A binder for this site on an ArsR family transcriptional regulator from Halobacteria faces a mixed chemical problem. Aliphatic and aromatic side chains lie among acidic and polar groups, so covering the greasy patches must be balanced against the cost of taking polar atoms out of water.

Target sequence: MADIQDDVFDALSNEQRRQLLFTLVEYEESIDIDSPPDGFDGGQGAIVERYHVHLPKLADYGFIEWDPQTNVVEEGPRFETIRSVLRLLLENRETLPATLA

Starting antibody Fv: VH: QVQLVQSGGGVVQPRRSLRLSCAASGFTFSDAVMHWVRQAPGKGLEWVAVIPSSGNSKYYADSVKGRFTVSRDNSKNTLYLQMNSLRAEDTSVYYCAREELRRLSSGRVVFYFDTWGQGTLVTVSS VL: QPVLTQPPSASGSPGQRVTISCSGSSSSRGIYFLNWYQQLPGTAPKLLIYSYSNRASGVPDRFSGSKSGTSASLAISGLQSEDEAVYYCAALDASSNGLWVFGGGTKLTVL

Here is the predicted structure of the unmutated complex.
């Protein structure tokens, strides 16, 4: 439990990580990260960062489970910790800066 | 042909600085993800730094964080490593490497270092 | 505890088959995109195998790679004197913020 708030804010400090986490909150299914939903940046640099930094960081925090053999991403064992924050942000999207959601 | 040509090594005293260069040819450098990897004499390979093509998300090994800065000049097709506050344990051959992204027929994305520079020796000695 | 563990040495006679292992740490959350590199004496590393079992361009068929659980193997059949080198496995490690890690290397001696 110690440092879990720091983990949540670090997870939310990057646009790609926010997009992935919001997608998981809105979907009740896993994500094939090789062919993600619309809105994910398809540029080579963004893809490299996603695989090398963002997926591993979120998996290390326990917010996602990432199966590198299938590239399926789903909610991790600590996802409930961050879920309420994500829902709060989504429910208040129209009063927040556009770059947060 | 894809090629990485390194320069800038040498002997330096502790706490001094040195800048390494890695000149690229035969590919679109501005699209490439570039790395530095080092090897201390008689030891194995150690990953040092990455600079993605998007420019601003640089990452470093803990052993060099705060002392080394990776950068690139896309107009010169050149990758740099600025090494400050050098220590004896930084003595190594430094390699630049290009990371290749490939999408397999299954749709799976995979990564590897497909091209390496020839290596540049940095010796930190008093 | 290293993230990727290789035996420090291996040896074989010309014509033999040698296998080099690369084991992931049980404490790691995941090892991804495991590759093999060959480093001949005095040279830069060279890609041999990517994603466990795919040979890089120009690599002879006698080099092959395989996966078993969290472990990988590089096999060299028909061993030749020019195969004398240090062999490294490398992978992305989720526990290190998705950064590349190298095994310690295996020095192959051709007897």
């Amino acid at each position: 439990m110690a440092d879990i708030q720091d983990d949540v804010f670090d997870a939310l400090s990057n646009e790609q990580r926010r997009q992935l986490l919001f997608t998981l909150v809105e979907y009740e299914e896993s994500i094939d990260i090789d062919s993600p939903p619309d809105g994910f940046d398809g540029g080579q640099g963004a893809i490299v960062e996603r695989y090398h930094v963002h997926l591993p960081k979120l998996a290390d925090y326990g917010f996602i489970e990432w199966d590198p053999q299938t590239n399926v991403v789903e909610e991790g064992p600590r996802f409930e910790t961050i879920r309420s924050v994500l829902r709060l942000l989504l429910e208040n999207r129209e009063t927040l800066p556009a770059t947060l959601a | 042909q894809v090629q990485l040509v390194q320069s800038g090594g040498g002997v330096v005293q502790p706490r001094r600085s040195l800048r390494l260069s890695c000149a690229a040819s035969g590919f679109t450098f501005s699209d490439a993800v570039m790395h530095w990897v080092r090897q201390a004499p008689g030891k194995g390979l150690e990953w040092v730094a990455v600079i993605p093509s998007s420019g601003n998300s640089k990452y470093y090994a803990d052993s060099v964080k705060g002392r080394f800065t990776v950068s690139r000049d896309n107009s010169k097709n050149t990758l740099y490593l600025q090494m400050n506050s050098l220590r004896a344990e930084d003595t190594s051959v430094y390699y630049c490497a290009r990371e290749e992204l490939r999408r397999l027929s299954s749709g799976r994305v995979v990564f590897y270092f497909d091209t390496w520079g020839q290596g540049t020796l940095v010796t930190v000695s008093s | 505890q290293p993230v990727l563990t290789q035996p420090p040495s291996a040896s074989g006679s010309p014509g033999q088959r040698v296998t080099i292992s690369c084991s992931g740490s049980s404490s790691s959350r995941g090892i991804y995109f495991l590759n093999w590199y060959q480093q001949l004496p005095g040279t830069a590393p060279k890609l041999l195998i990517y994603s466990y079992s795919n040979r890089a361009s120009g690599v002879p068929d006698r080099f092959s790679g395989s996966k078993s659980g969290t472990s990988a193997s590089l096999a060299i059949s028909g061993l030749q004197s020019e195969d004398e080198a240090v062999y490294y496995c490398a992978a992305l490690d989720a526990s290190s913020n998705g950064l590349w890690v190298f095994g310690g290397g295996t020095k192959l001696t051709v007897l």

Numbering runs sequentially along each chain, without an antibody scheme. The site includes helical residues such as V48, E49, Y51 and H52, strand residue W66, and loop residues D34, P68 and Q69. All structures and binding effects here, however plausible, are computed predictions, not measurements. Each step is compared with the parent sequence, the best design so far, and its mutations are kept only if they improve on it.

## Step 1: CDR-H3, L1 and L3

What does heavy R108->G with light Y32->W/A94->S/N97->R do? The starting antibody has no reliable placement on the target, so the old residues have no known partners.

Result: The variant is expected to be a weaker binder. Its placement is also uncertain, leaving no contacts to explain why.

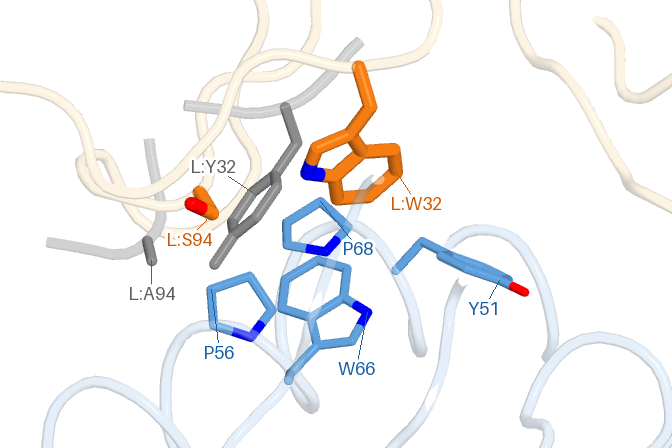
Light Y32->W/A94->S near target Y51, P56, W66 and P68, with old side chains gray, new ones orange and target residues blue. Throughout, dashed lines are the polar contacts of just the one model drawn; only those that persist from model to model count as bonds in the text.

## Step 2: CDR-H2 and H3

What about heavy S54->R/R108->M, which adds an arginine to one loop and takes one from another? Neither old residue has an assignable contact.

Result: The pair is disfavored by the calculation. The binding geometry stays unresolved, so the cause is unclear.

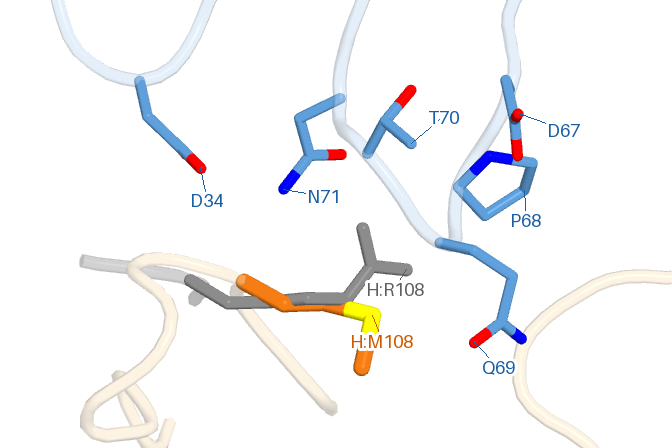
Heavy R108->M near target D34, P68, Q69 and N71.

## Step 3: CDR-H2

How does heavy S57->L fare, putting a larger, nonpolar side chain in place of a serine with no established partner?

Result: It is predicted to improve binding and enters the parent sequence. Heavy L57 rests against target E49. Glutamate has a nonpolar stem beneath its charged tip, which leucine probably reaches better than serine.

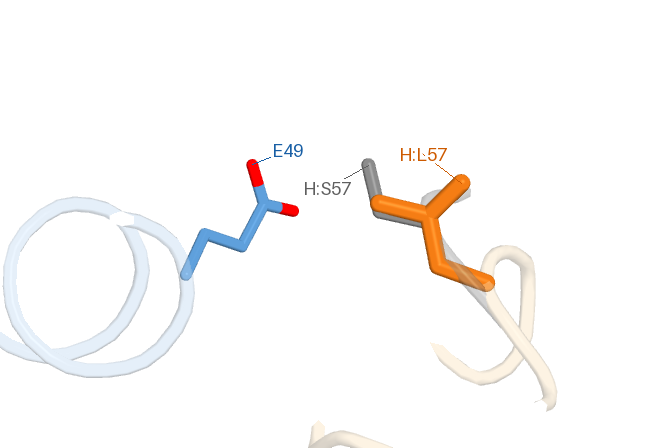
Heavy S57->L beside target E49.

## Step 4: CDR-L1 and L3

What happens with the added positive charge of light Y32->R/G98->K? Light Y32 lies against target W66 and P68 and hydrogen-bonds to the W66 backbone, while light G98 grazes target H52 and P56.

Result: The design is far less likely to bind, by the model, and can no longer be placed reliably. Losing the ring, crowding the glycine's position, or both may be responsible.

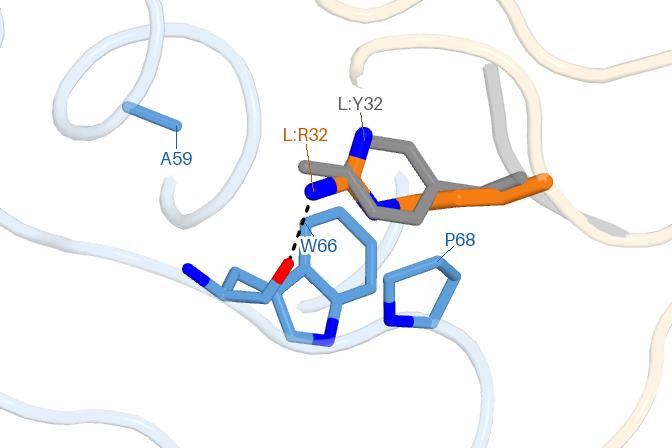
Light Y32->R with target A59, W66 and P68.

## Step 5: CDR-H2, H3 and L3

What follows from heavy P52->L/V109->I with light N97->L? Heavy P52 has no lasting contact, and heavy V109 touches target Y51 and bonds through its backbone to D34. Light N97 skims target H52, V53, P56 and K57.

Result: The set is predicted to be advantageous and is carried forward. Heavy L52 reaches target V48 and E49, and heavy I109 keeps the valine's interactions while also leaning on D34. Light L97 remains peripheral, and light W100 loses its packing on target H52. Added nonpolar coverage plausibly helps, though the mutations cannot be credited separately.

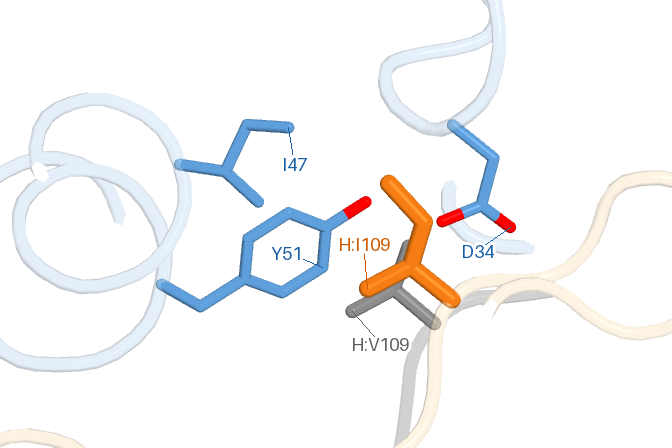
Heavy V109->I with target D34, I47 and Y51.

## Step 6: CDR-H3, L1 and L3

How does moving aromatic rings around with heavy R108->W and light Y32->V/G98->Y turn out? Heavy R108 touches target D34 and hydrogen-bonds to the backbone of P68 and Q69. Light Y32 covers target Y51, W66 and P68, and light G98 brushes H52 and P56.

Result: It is predicted to impair binding severely. Light Y98 gains contacts with target Y51, H52 and W66, but light V32 keeps only P68. Heavy W108 lies on target Q69 and T70 without the arginine's hydrogen bonds, and heavy I109 lets go of D34 and Y51. The new contacts apparently cannot repay these losses.

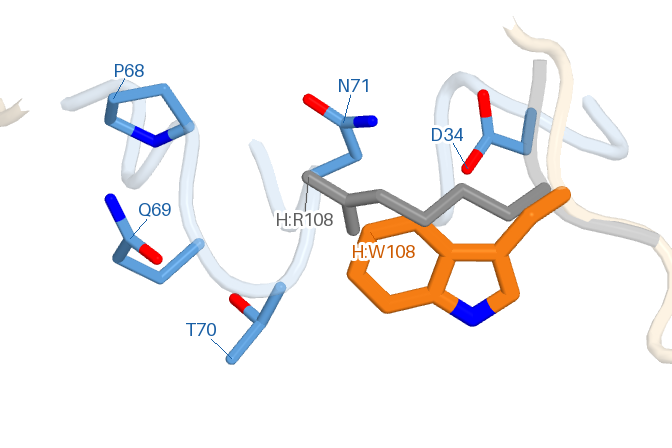
Heavy R108->W with target D34, P68, Q69 and T70.

## Step 7: CDR-H2 and L1

What is the effect of heavy S53->D/L57->K with light Y32->F? Heavy S53 just reaches target G45, heavy L57 rests on E49, and light Y32 spans Y51, W66 and P68.

Result: The set is predicted to be tolerated, with no real change, and the parent sequence stays. Heavy K57 keeps the packing on target E49 and adds a salt bridge, while heavy D53 remains marginal. Light F32 holds target W66 and P68, but both it and heavy I109 lose Y51. Gains and losses may cancel.

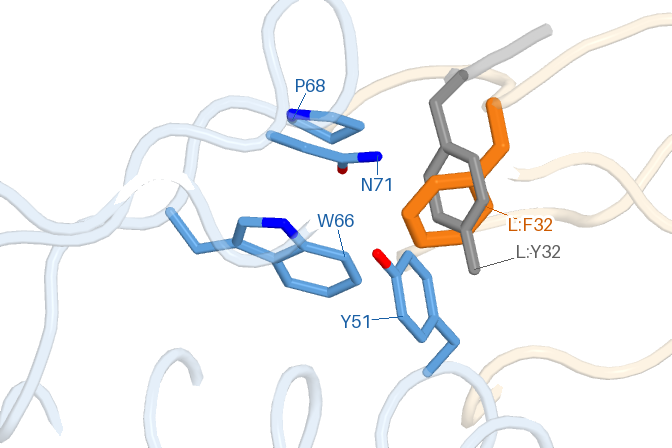
Light Y32->F with target Y51, W66, P68 and N71.

## Step 8: CDR-H3 and L1

What if heavy R108->M and light R29->F make two arginines nonpolar? The first engages target D34 and the P68 and Q69 backbone; the second touches target A59.

Result: A weaker binder is expected. Heavy M108 only skims target D34, Q69 and N71, and light F29 finds no stable partner. Methionine cannot replace arginine as a donor to backbone carbonyls, which probably contributes.

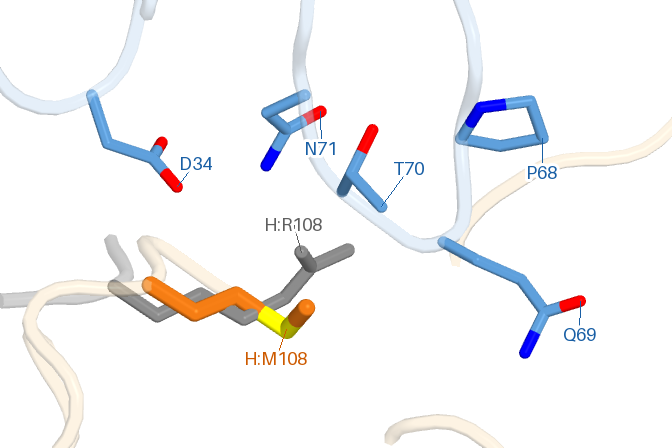
Heavy R108->M with target D34, P68, Q69 and N71.

## Step 9: CDR-H2 and L3

How do the polar replacements heavy L52->D and light L92->Q perform? Heavy L52 sits on target V48 and E49, and light L92 is at the edge of target H52.

Result: The calculation disfavors them. Light Q92 gains packing and a hydrogen bond with target H52, but heavy D52 falls out of contact. An aspartate likely suits neither the greasy V48 nor the like-charged E49.

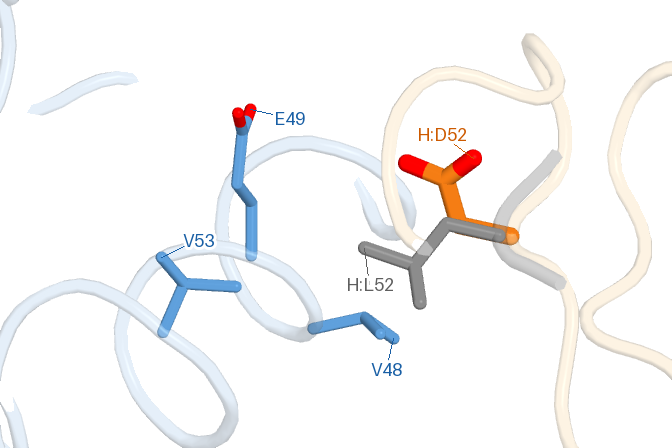
Heavy L52->D with target V48, E49 and V53.

## Step 10: CDR-H2 and L3

What comes of heavy L57->S with light A94->V/L97->N? Heavy L57 contacts target E49, light A94 sits against W66 and P68, and light L97 grazes H52 and P56.

Result: The design is less likely to bind, by the model. Heavy S57 no longer reaches the target, light V94 meets A59 instead, and light N97 stays marginal. Heavy I109 also loses its bond to target D34. Undoing step 3 probably accounts for part of the decline.

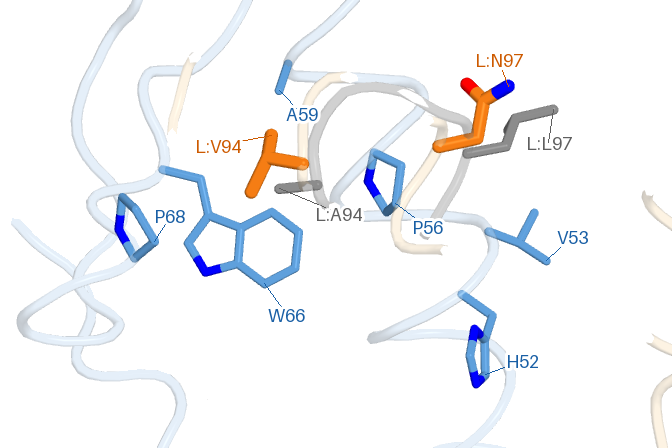
Light A94->V/L97->N with target H52, P56, A59, W66 and P68.

## Step 11: CDR-H3 and L1

What does heavy E99->Q/L101->T/F111->L with light Y32->F do? Heavy E99 hydrogen-bonds to target H52, heavy L101 touches Q44 and I47, and heavy F111 covers V48 and Y51. Light Y32 meets target Y51, W66 and P68.

Result: It is predicted to be very damaging. Heavy Q99 keeps the hydrogen bond, but heavy T101 trades target I47 for V48, heavy L111 loses V48, and light F32 trades Y51 for D67. Heavy I109's bond to target D34 disappears too. Since light F32 was tolerated in step 7's combination, the lost bulk or charge in CDR-H3 is the likelier cause.

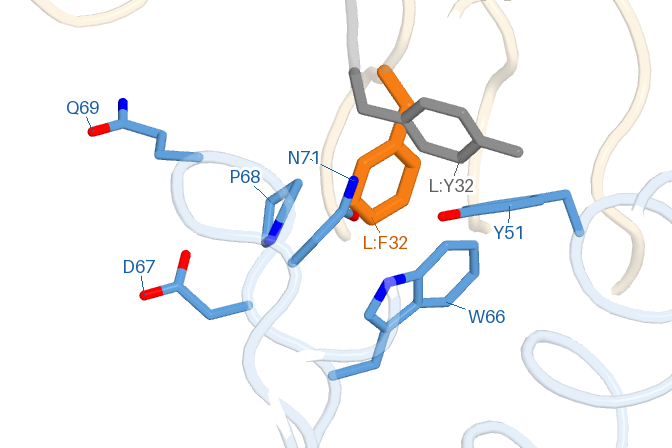
Light Y32->F with target Y51, W66, D67 and P68.

## Step 12: CDR-H3 and L2

And heavy E99->Q/R103->H/F111->V with light Y52->H? Heavy E99 bonds to target H52, heavy R103 bonds to the D34 backbone, and heavy F111 lies on V48 and Y51. Light Y52 only brushes target Q69.

Result: A much weaker binder is expected, and the model finds no dependable placement. Altering several CDR-H3 anchors together may leave too little to orient the antibody.

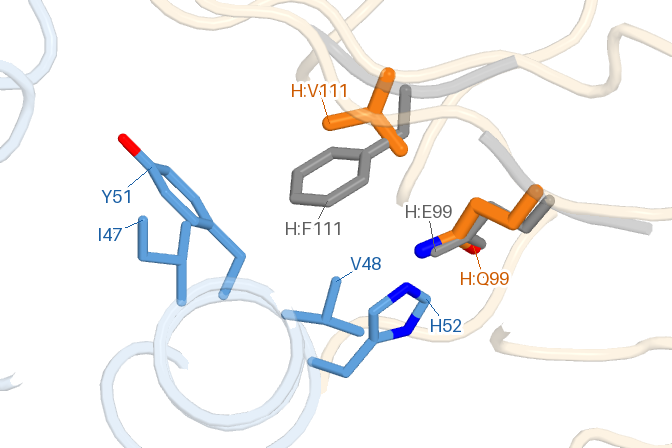
Heavy E99->Q/F111->V with target I47, V48, Y51 and H52.

## Step 13: CDR-H1 and L3

What do the threonines of heavy V33->T and light A94->T bring? Heavy V33 touches target V48, and light A94 touches target W66 and P68.

Result: The pair is favored by the calculation and joins the parent sequence. Heavy T33 now only grazes target V48, and light T94 lies against W66. With no added contacts, the reason for the gain is not evident.

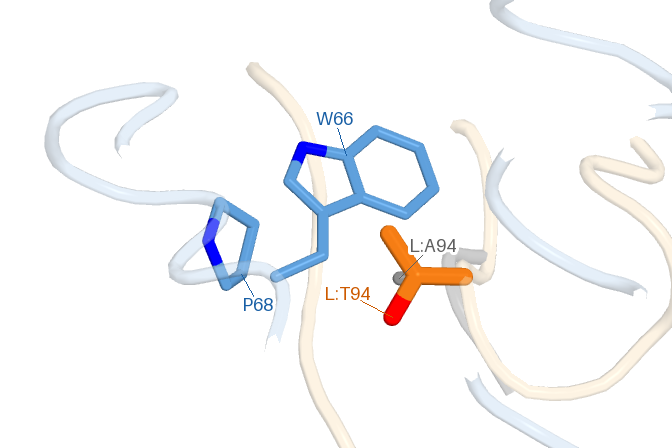
Light A94->T with target W66 and P68.

## Step 14: CDR-H2 and H3

How does heavy L52->H/E99->N fare? The leucine covers target V48 and E49, and the glutamate packs against and hydrogen-bonds to target H52.

Result: It is predicted to impair binding greatly. The new heavy histidine leaves target V48 and E49 for target H52, which heavy N99 scarcely reaches. Light G98 also loses a backbone bond to that target histidine. Other residues gain packing, but the lost hydrogen bonds and V48 coverage seem to matter more.

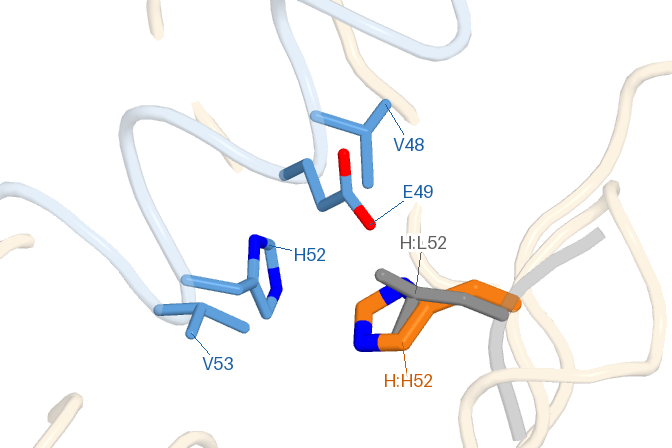
Heavy L52->H with target V48, E49, H52 and V53.

## Step 15: CDR-H3 and L3

What happens with heavy G107->Y and light G98->R/W100->L? Heavy G107 skims target D34. Light G98 bonds through its backbone to target H52, which light W100 grazes.

Result: The calculation strongly disfavors this set. The antibody sits differently, with heavy Y107 on target G62 and P77, and light R98 and L100 out of steady contact. The glycines may allow a close approach or loop shape that large side chains disrupt.

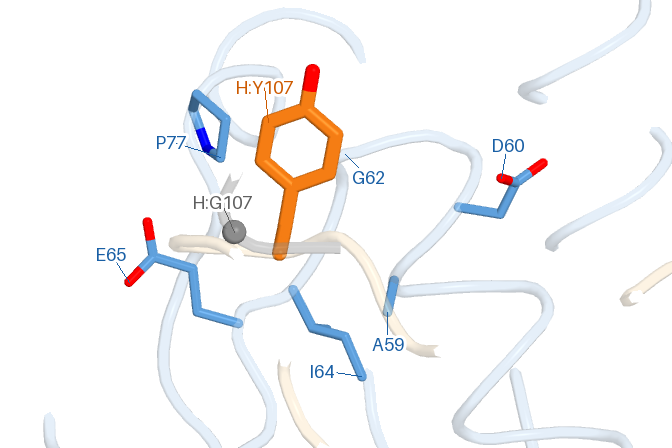
Heavy G107->Y, with the old binder laid onto the new pose, near target G62, I64 and P77.

## Step 16: CDR-L3

What does light L97->S do alone? The leucine makes only glancing contact with target H52, V53 and P56.

Result: The mutation is predicted to be damaging. Serine grazes the same residues, so the contacts say little. Leucine may shield this largely nonpolar edge better, consistent with the declines that accompanied arginine in step 1 and asparagine in step 10.

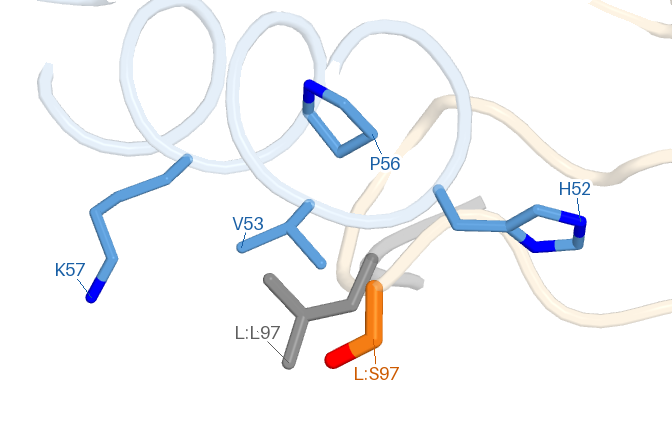
Light L97->S with target H52, V53, P56 and K57.

## Step 17: CDR-L1

What about trimming the loop's side chains with light R29->S/F33->S? Light R29 touches target A59, and light F33 has no regular partner.

Result: The variant is expected to be a stronger binder and becomes the parent sequence. Light S29 just reaches target P68, and light S33 stays out of contact, so any benefit may come through loop shape. The A59 contact appears dispensable, which points toward heavy R108 as the costlier loss in step 8.

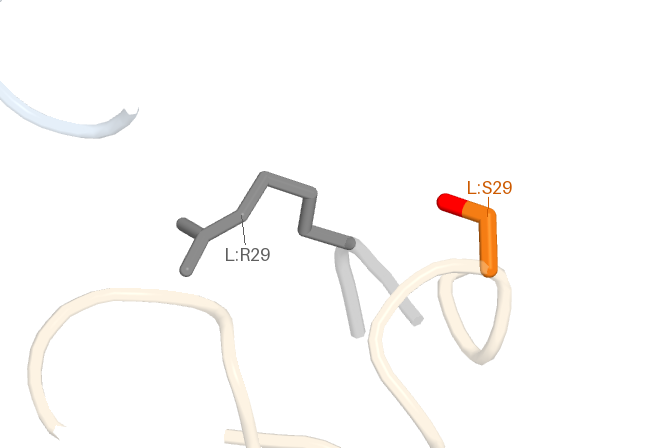
Light R29->S, with the old binder laid onto the new pose and no target residue close enough to draw.

## Step 18: CDR-H2, H3, L1 and L3

What is the effect of heavy N56->D/Y112->F with light L34->V/L99->K? None of these residues consistently touches the target.

Result: The design is more likely to bind, by the model, and the mutations are kept. The new residues make no steady contact either. Elsewhere, heavy I109 gains target I47, heavy F111 gains H52, and light I31 bonds through its backbone to Q69, while light G98's bond to H52 weakens or lapses in this comparison. A small repositioning of the loops could explain the gain.

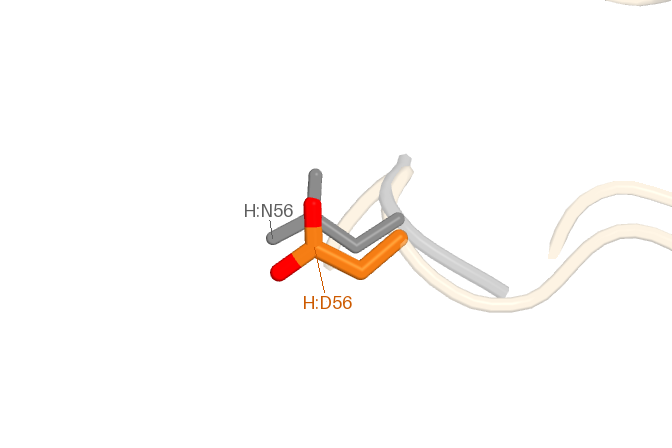
Heavy N56->D, with no target residue close enough to draw.

## The final design

Step 18 gives the best design, confidently placed and expected to be a far stronger binder than the start. It carries heavy V33->T/P52->L/N56->D/S57->L/V109->I/Y112->F and light R29->S/F33->S/L34->V/A94->T/N97->L/L99->K.

Final sequence: VH: QVQLVQSGGGVVQPRRSLRLSCAASGFTFSDATMHWVRQAPGKGLEWVAVILSSGDLKYYADSVKGRFTVSRDNSKNTLYLQMNSLRAEDTSVYYCAREELRRLSSGRIVFFFDTWGQGTLVTVSS VL: QPVLTQPPSASGSPGQRVTISCSGSSSSSGIYSVNWYQQLPGTAPKLLIYSYSNRASGVPDRFSGSKSGTSASLAISGLQSEDEAVYYCAALDTSSLGKWVFGGGTKLTVL

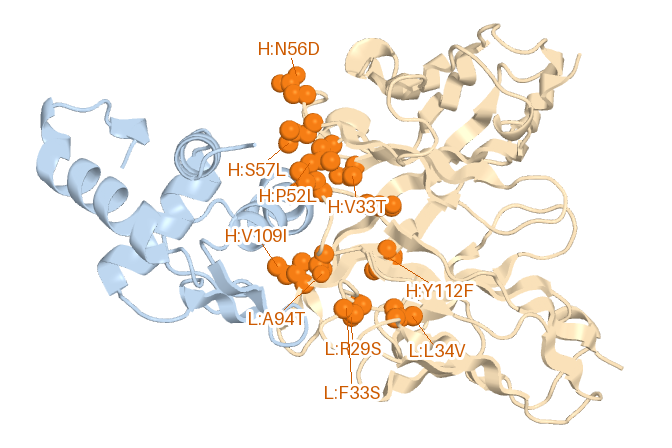
The whole final complex, with the target pale blue, the binder pale orange and side chains that differ from the start as orange spheres.

## What this target wants

The predictions favor nonpolar coverage of the target helix: heavy L52 on V48 and E49, heavy L101 and I109 on I47, and the ring of heavy F111 on V48, Y51 and H52. Heavy 57 suits a side chain long enough to reach target E49, and light 97 suits leucine over V53, P56 and K57. These last two have the clearest support, having been changed alone.

Target W66 and P68 are best met by an aromatic ring at light 32, with threonine alongside at light 94; the final tyrosine also hydrogen-bonds to target N71. Among polar anchors, the predictions favor heavy E99 at target H52, heavy R103 and R108 at the backbone of D34, P68 and Q69, and heavy I109's backbone bond to D34. Light G98 also makes a backbone bond with target H52 in the final model.

On evidence mostly from combined mutations, the predictions argue against polar residues at heavy 52, shrinking heavy F111, replacing heavy E99 or R108, removing the ring at light 32, and putting bulk at light G98 or heavy G107.